User: The target is the DNA/RNA-binding protein Alba from Thermoplasma volcanium: MAEENIIFVGKKPTMNYVLAVVTQFNNNANKIIIKARGKTISKAVDVAEITRHKFIPDAKYEEIRLDTETLQGERGSSNVSSIEITLSR

The starting antibody Fv is: VH: QITLKESGPTLVKPTQTLTLTCTFSGFSLSSGSDGVSWIRQPPGKALEWLASIEADDWKYNNPSLKSRLTVTKDTSKNQVVLTMTNMDPVDTATYYCARLAHAIGNIKFLGVWGQGTLVTVSS VL: DIQMTQSPSSLSTSVGDRVTITCRASQGIKNRLAWYQQKPGKAPKLLIYAASKLQSGVASRFSGSGSGTDFTFTISSLQPEDVATYFCQQNYDSLITFGQGTKLEIK

Predicted complex (target, then binder):
Amino acid sequence: MAEENIIFVGKKPTMNYVLAVVTQFNNNANKIIIKARGKTISKAVDVAEITRHKFIPDAKYEEIRLDTETLQGERGSSNVSSIEITLSR
Amino acid sequence: QITLKESGPTLVKPTQTLTLTCTFSGFSLSSGSDGVSWIRQPPGKALEWLASIEADDWKYNNPSLKSRLTVTKDTSKNQVVLTMTNMDPVDTATYYCARLAHAIGNIKFLGVWGQGTLVTVSS
Amino acid sequence: DIQMTQSPSSLSTSVGDRVTITCRASQGIKNRLAWYQQKPGKAPKLLIYAASKLQSGVASRFSGSGSGTDFTFTISSLQPEDVATYFCQQNYDSLITFGQGTKLEIK
């Protein structure tokens, strides 16, 4: 497939994203990428840890990428931290 | 199968506001990593990106047009709406919506496009 | 704003020939570049993303390479159905900017 299994973590409750990630693993995904920007980065870490500890205990952290994105919003340019957490089993 | 289709008026008078709706199927903007982008192409000219909206609710506008553009989504209807104010004959173009897809490393690309709708701005 | 410059603006060559199109970014964009094919009256079709990754269902004669500022798109052996306009696209810093296009014809 040209596309990877990426879950963006936004404003919904943490468990919504956990269930999305778990559903992908239960549908035979080998790798899931949890991505977040700015204030939701801590929630993305929670999603990864809850998934590993409570739902998919054989999931491993394959890679964690940290980067900066310069985003062009309504109020102009801003720099935002981003994280991409790859879980594999 | 992923599909997108643009709908809205095909003729608009100068100074009026254009409202276009992108209706899509085969993906969702309520979860996952997908987004929708709006792109236009004046006849015989290059593609110009207008705006994007993503599953995590981030919105991005072309800075040269940002005062004129509003993009919103209705995830329950699988729709994205573009509003562009103060239309001028130079805005005559084919308007596309496209699925904004992602890959690791902050890669973005326009994987599936709608057929486009020609909007003519004329008296 | 990141500008994308394609070269050449038009190209006419023979079936079976190797085609090379270049795209230059005004600043470094890592590998955040895609290539599209557009036939007259049709929407663009994605061929390559992440500078070099072939989209599913795209013929293997298409390829891409490069990183930073200089990118190359190649058709290894031109086919009649490849007559189209080709565009590069960058997405560094949430902006999406397209090259002006390269019109490819068969002589």
């Amino acid at each position: 497939m040209a596309e990877e299994n990426i879950i963006f973590v936004g404003k919904k409750p943490t468990m919504n994203y956990v269930l999305a990630v778990v559903t992908q693993f239960n549908n035979n995904a080998n790798k899931i990428i949890i991505k977040a920007r700015g204030k939701t980065i801590s929630k993305a870490v929670d999603v990864a840890e809850i998934t590993r500890h409570k739902f998919i205990p054989d999931a491993k952290y394959e890679e964690i990428r940290l980067d900066t994105e310069t985003l062009q919003g309504e109020r102009g340019s801003s720099n935002v931290s981003s994280i991409e957490i790859t879980l594999s089993r | 199968q992923i599909t997108l289709k643009e709908s809205g008026p095909t003729l608009v008078k100068p100074t009026q506001t254009l409202t276009l709706t992108c209706t899509f199927s085969g993906f969702s903007l309520s979860s996952g990593s997908d987004g929708v982008s709006w792109i236009r192409q004046p006849p015989g000219k290059a593609l110009e990106w207008l705006a994007s909206i993503e599953a995590d609710d981030w919105k991005y506008n072309n800075p040269s047009l940002k005062s004129r553009l509003t993009v919103t989504k209705d995830t329950s209807k699988n729709q994205v709406v573009l509003t562009m104010t103060n239309m001028d004959p130079v805005d005559t173009a084919t308007y596309y919506c496209a699925r904004l897809a992602h890959a690791i490393g902050n890669i973005k690309f326009l994987g599936v496009w709608g057929q486009g709708t020609l909007v003519t701005v004329s008296s | 704003d990141i500008q994308m410059t394609q070269s050449p603006s038009s190209l006419s060559t023979s079936v079976g020939d190797r085609v090379t199109i270049t795209c230059r970014a005004s600043q470094g964009i890592k590998n955040r570049l895609a290539w599209y094919q557009q036939k007259p009256g049709k929407a663009p079709k994605l061929l390559i993303y992440a500078a070099s990754k072939l989209q599913s269902g795209v013929a293997s004669r298409f390829s891409g390479s490069g990183s930073g500022t200089d990118f190359t798109f190649t058709i290894s052996s031109l086919q009649p159905e490849d007559v189209a306009t080709y565009f590069c696209q960058q997405n560094y810093d949430s902006l999406i900017t397209f090259g002006q296009g390269t019109k490819l014809e068969i002589k």

Where do they meet?

Model: Mostly along Alba's strands. The heavy chain's loops cover Ile6 and Phe8, the basic Lys35 and Arg37, and the acidic Asp67 and Glu84, while the light chain reaches Asp67 and Thr70 to Gln72. All structures and effects on binding here are computed, not measured. Antibody residues carry H: or L: and are numbered sequentially along each chain; target residues have no prefix.

User: What does H:I104P with L:D93S do?

Model: It is predicted to be neutral, so the starting design remains the baseline. In CDR-H3, proline still touches Glu4 and Ile33 but gives up isoleucine's Arg65 contact and backbone hydrogen bond to Glu4. In CDR-L3, serine rests against Thr70 as aspartate does.

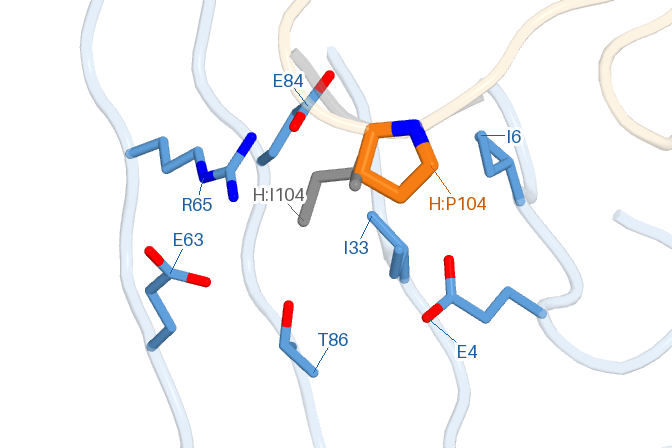
H:I104P near Glu4, Ile33 and Arg65, with the old side chain gray, the new one orange and target residues blue. The close-ups each come from a single predicted structure, whose polar contacts are dashed; the text counts only contacts that most of the models share.

User: And H:S30D with L:D93S?

Model: Predicted affinity hardly moves. H:Asp30 in CDR-H1 keeps serine's backbone hydrogen bond to Lys12 and adds a salt bridge to it. However, L:Ser93 only grazes Thr70, and the bridge from L:Lys30 to Asp67 disappears, so gains and losses may cancel.

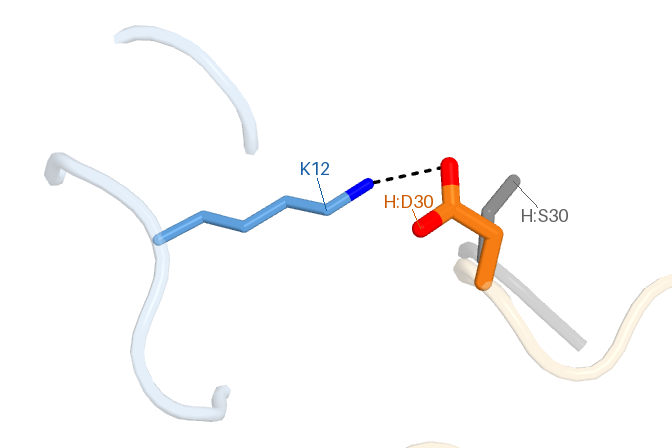
H:S30D beside Lys12.

User: What about H:H102W plus H:K108R?

Model: The calculation disfavors this CDR-H3 mutant. Tryptophan extends histidine's Phe8 contact to Lys35 and Arg37, and arginine gains a salt bridge to Glu69 while remaining near the like-charged Arg37. Meanwhile CDR-H2 loses contacts with Phe8, Lys11 and Leu71, suggesting that the added bulk displaces the neighboring loop.

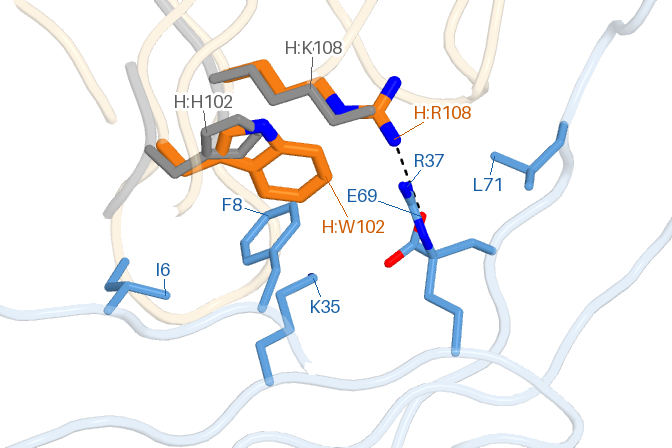
H:H102W and H:K108R with Phe8, Lys35, Arg37 and Glu69.

User: How does H:S30D fare with L:D93Y?

Model: The predicted effect is negligible. The salt bridge to Lys12 appears again, and tyrosine takes over aspartate's contact with Thr70 without finding another partner. Elsewhere, H:Tyr60 trades Arg37 and Leu71 for Gln72.

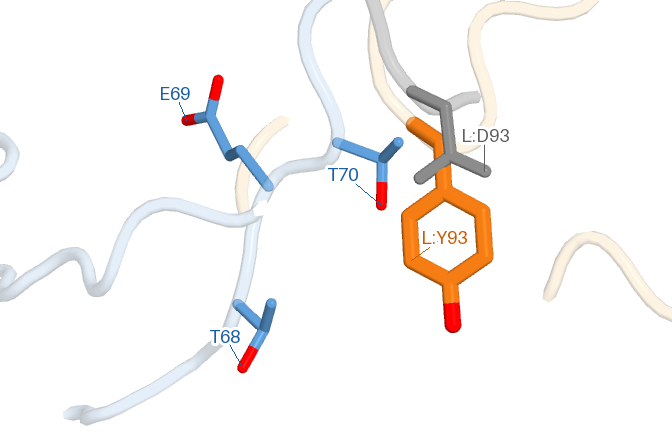
L:D93Y beside Thr68, Glu69 and Thr70.

User: What happens with H:R99H and L:S94L?

Model: Predicted affinity decreases. Histidine in CDR-H3 loses arginine's salt bridge to Glu3. Leucine lies along Glu69 to Leu71 and bonds to Thr70 through its backbone, but lacks serine's hydrogen bond to the Gln72 backbone. Either polar loss could be responsible.

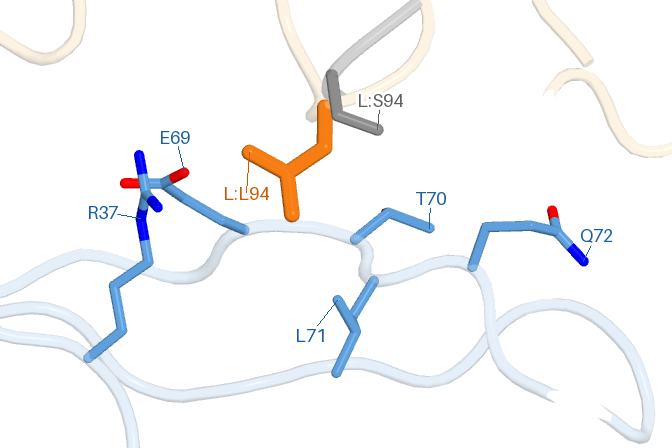
L:S94L along Glu69, Thr70, Leu71 and Gln72.

User: And H:G32Y together with L:L95G?

Model: The calculation is indifferent to this pair. Tyrosine preserves glycine's backbone pairing with Phe8 and reaches Ile7, Lys12 and the helix residues Tyr17 and Ala20. That may be offset by H:Ser33 no longer nestling against Ile6 and Phe8, and by L:Gly95 giving up most of leucine's contact with Gln72.

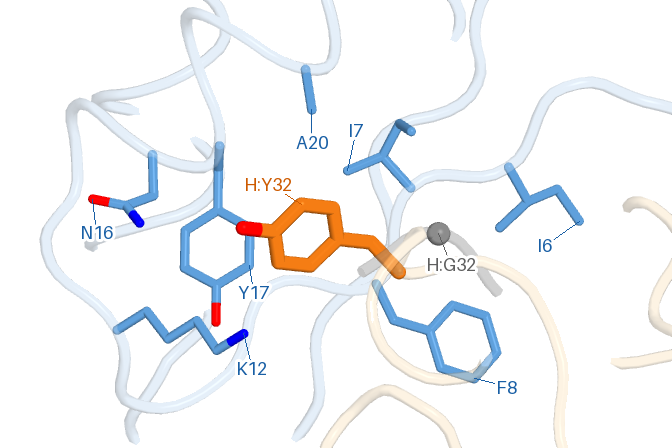
H:G32Y among Ile7, Phe8, Lys12, Tyr17 and Ala20.

User: What about H:N106E with L:S94M?

Model: This mutant is predicted to be strongly deleterious. In the baseline, H:Asn106 of CDR-H3 hydrogen-bonds to Lys35, Asp67 and Ser82, and L:Ser94 to the Gln72 backbone. The mutant cannot be placed reliably on the target, so its contacts are unknown. Repulsion of glutamate by Asp67, Glu69 and Glu84 is plausible, but methionine may contribute too.

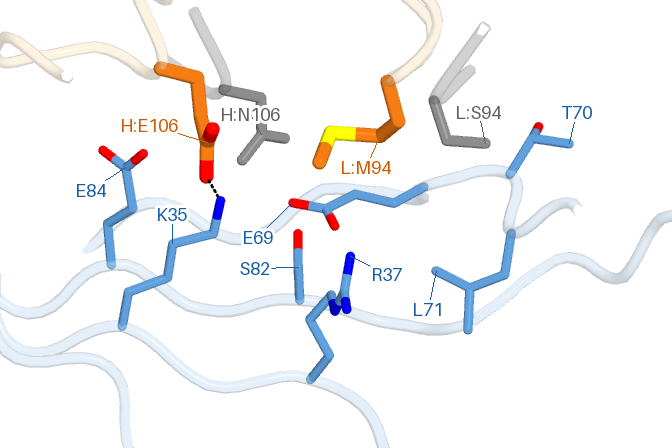
H:N106E and L:S94M with Lys35, Glu69, Leu71, Ser82 and Glu84.

User: And H:G105F with H:N106S?

Model: Predicted affinity decreases sharply. Both positions keep their backbone bonds to Glu84, and phenylalanine gains contact with Arg65, which H:Ile104 loses. Serine bonds to Lys35 and Glu69 but misses asparagine's partners Asp67 and Ser82. The cost could come from that altered network, from replacing a flexible glycine, or both.

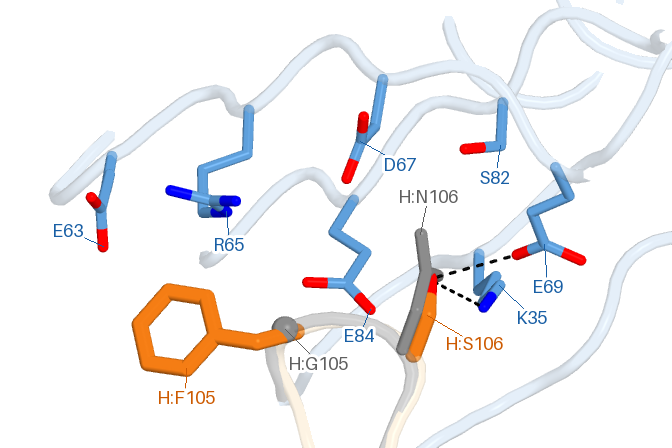
H:G105F and H:N106S near Lys35, Arg65, Asp67, Ser82 and Glu84.

User: What does H:K59Y do alone?

Model: Its predicted effect is probably negative, and the baseline is still the starting design. This CDR-H2 lysine only brushes Gln72 and Gly73, whereas tyrosine lies against both and hydrogen-bonds to the backbones of Gln72 and Glu74. Contacts with Lys12, Asp67 and Glu69 are lost elsewhere, perhaps outweighing the local gain.

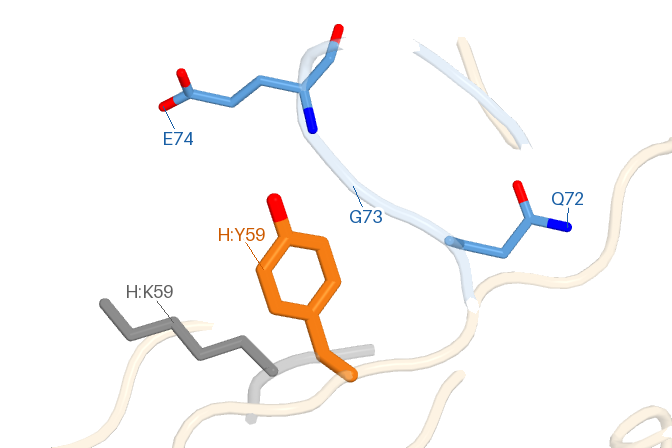
H:K59Y beside Gln72, Gly73 and Glu74.

User: And H:Y60F?

Model: It is predicted to strengthen binding and becomes the baseline. Removing the hydroxyl from this CDR-H2 ring removes a hydrogen bond to Arg37, but the ring stays against Leu71, and H:Ala55 gains contact with Phe8. A polar group must shed water to enter an interface, and this hydroxyl's bond may not repay that cost.

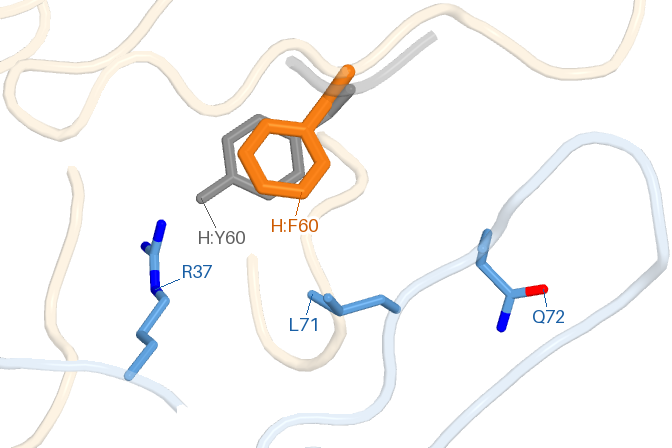
H:Y60F with Arg37, Leu71 and Gln72.

User: What about H:E54Y with H:A55L?

Model: The calculation strongly disfavors them. Tyrosine swaps glutamate's salt bridge to Arg37 for contact with Phe8, while leucine largely loses alanine's hold on that ring. The bridge from H:Asp56 to Arg37 also goes, as does CDR-H1's backbone pairing with Ile6 and Phe8. More bulk and less charge in CDR-H2 seem to unsettle both loops.

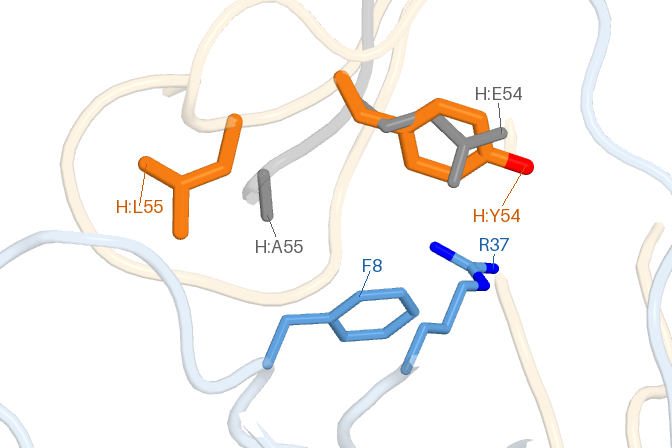
H:E54Y and H:A55L beside Phe8 and Arg37.

User: How does H:A103N fare?

Model: It is predicted to weaken binding. This CDR-H3 alanine sits at the fringe of Glu4, Ile6 and Glu84. Asparagine makes fuller contact with Glu4, but H:Ser33 loses its hydrogen bonds to Ile6 and H:Ala55 leaves Phe8. A small residue here may let the other loops seat properly.

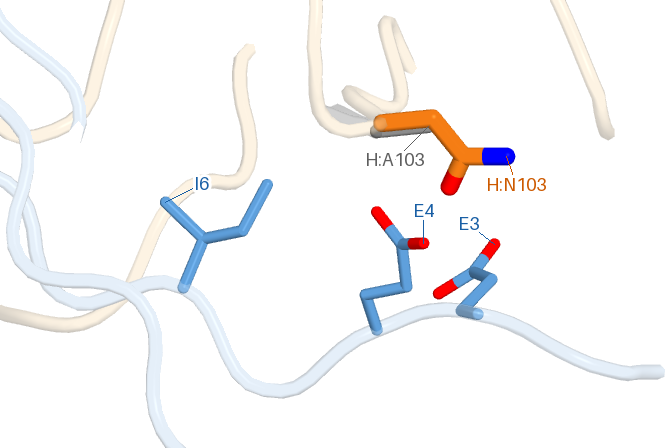
H:A103N near Glu3, Glu4 and Ile6.

User: And H:S31I with H:W58S?

Model: Predicted affinity increases, and both mutations join the baseline. Where serine only skims Lys12, isoleucine fits against Lys12, Asn16 and Tyr17, plausibly burying nonpolar surface beside the helix. In CDR-H2, H:Ser58 replaces tryptophan's contacts with Arg37 and Leu71 by a hydrogen bond to Arg37. Neither mutation appears alone, so the credit cannot be divided.

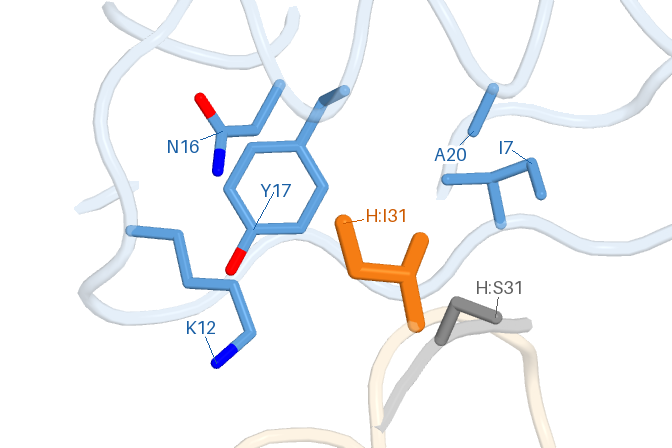
H:S31I among Ile7, Lys12, Asn16, Tyr17 and Ala20.

User: What happens with H:F60Y plus H:I104P?

Model: The pair is predicted to be neutral and is not kept. Tyrosine regains the Arg37 hydrogen bond but leaves Leu71, and proline retains only Ile33 among isoleucine's partners. The contacts do not explain why restoring the hydroxyl shows no net cost in this combination.

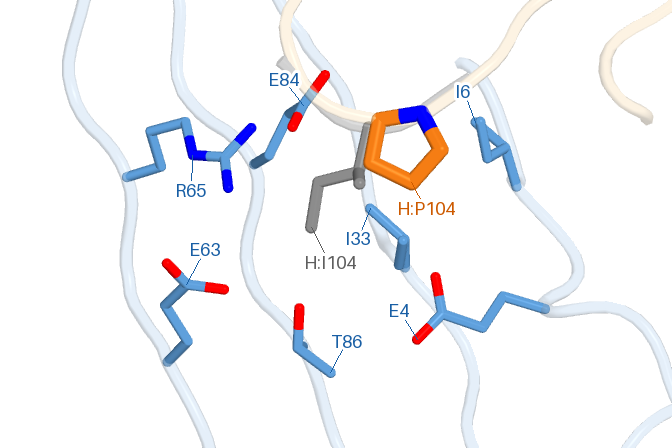
H:I104P with Glu4, Ile33, Glu63 and Arg65.

User: And H:N106K by itself?

Model: The predicted effect is negative. Lysine forms a salt bridge with Asp67 and a hydrogen bond to the Thr68 backbone, but forfeits asparagine's bonds to Lys35 and Ser82. A neutral amide both donates and accepts hydrogen bonds, which probably suits this patch of mixed charges better.

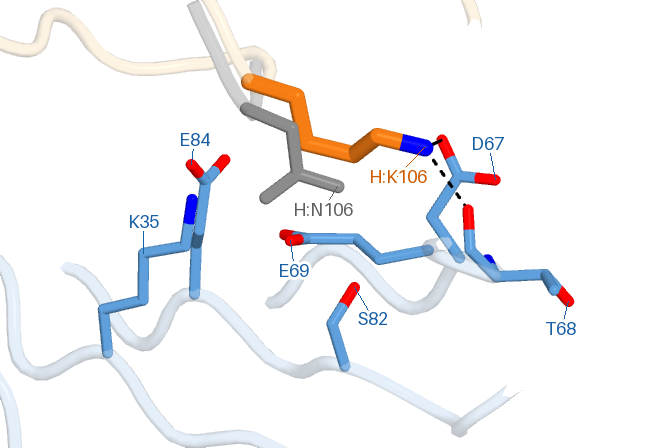
H:N106K among Lys35, Asp67, Thr68 and Ser82.

User: What about H:I104R with L:D93S?

Model: This mutant is slightly favored by the calculation and becomes the baseline. Arginine keeps isoleucine's contact with Ile33, makes a backbone hydrogen bond to Glu4 and adds a salt bridge to Glu63, though nearby Arg65 may repel it. L:Ser93 keeps Thr70 but loses the hydrogen bond that aspartate now makes to Gln72. The earlier pairs containing L:D93S are neutral, which hints at arginine as the cause without isolating it.

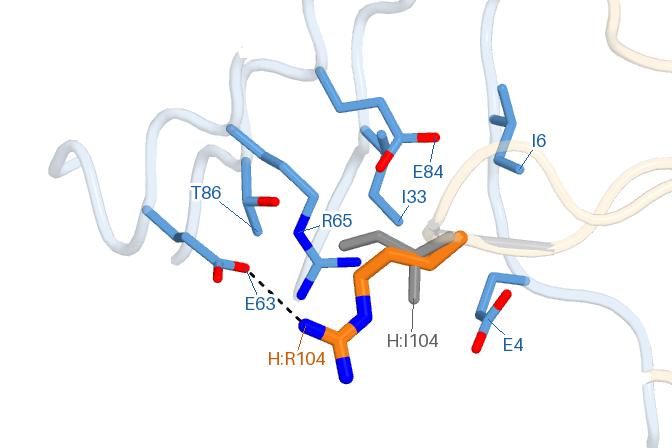
H:I104R with Glu4, Ile33, Glu63 and Arg65.

User: And H:I31V with H:D57Q?

Model: Predicted affinity is essentially unchanged, so the baseline stands. Valine keeps isoleucine's current contacts with Ile7, Lys12, Tyr17 and Ala20, missing only Asn16. In CDR-H2, glutamine exchanges aspartate's salt bridge to Lys12 for hydrogen bonds to Tyr17 and the Lys11 backbone, apparently an even trade overall.

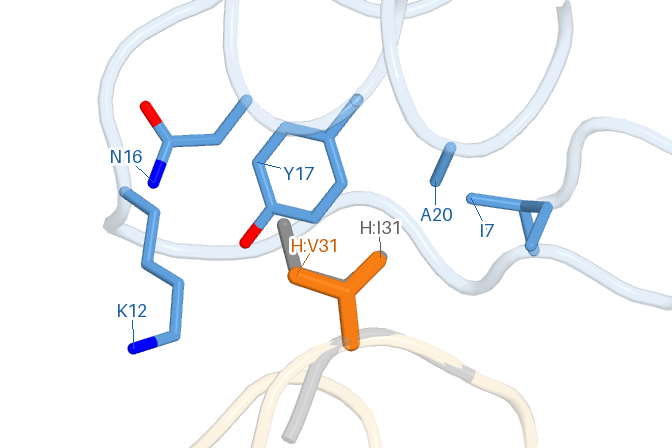
H:I31V near Ile7, Lys12, Asn16, Tyr17 and Ala20.

User: Which design comes out best overall?

Model: The one carrying H:S31I, H:W58S, H:Y60F, H:I104R and L:D93S, which the calculation favors far above the start, with a confidently modelled interface: VH: QITLKESGPTLVKPTQTLTLTCTFSGFSLSIGSDGVSWIRQPPGKALEWLASIEADDSKFNNPSLKSRLTVTKDTSKNQVVLTMTNMDPVDTATYYCARLAHARGNIKFLGVWGQGTLVTVSS VL: DIQMTQSPSSLSTSVGDRVTITCRASQGIKNRLAWYQQKPGKAPKLLIYAASKLQSGVASRFSGSGSGTDFTFTISSLQPEDVATYFCQQNYSSLITFGQGTKLEIK

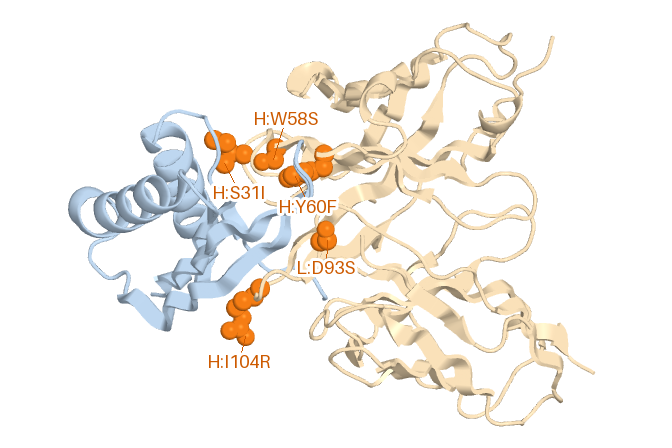
The whole final complex, with Alba pale blue, the antibody pale orange and side chains that differ from the start as orange spheres.

User: So what does this target want from a binder?

Model: The predictions favor a polar core: H:Asn106 bonding to Lys35, Asp67 and Ser82, acidic H:Glu54 and H:Asp56 facing Arg37, and the backbone of H:Gly32 paired with Phe8. The favored designs also keep H:Arg99 opposite Glu3 and H:Ala55, H:Ala103 and H:Gly105 small, while the light chain offers basic residues to Asp67 and L:Ser94 to the Gln72 backbone.

Around that core, they favor an aliphatic side chain such as H:Ile31 against the helix, accompanied by the small H:Ser58, and the plain ring of H:Phe60 on Leu71. There is more latitude at H:104 and L:93, with a slight preference for arginine paired with serine.

They argue against replacing H:Asn106, since every mutant doing so is disfavored, and against crowding Phe8 and Arg37 with bulkier residues. New local contacts often bring no predicted benefit when neighboring loops lose theirs.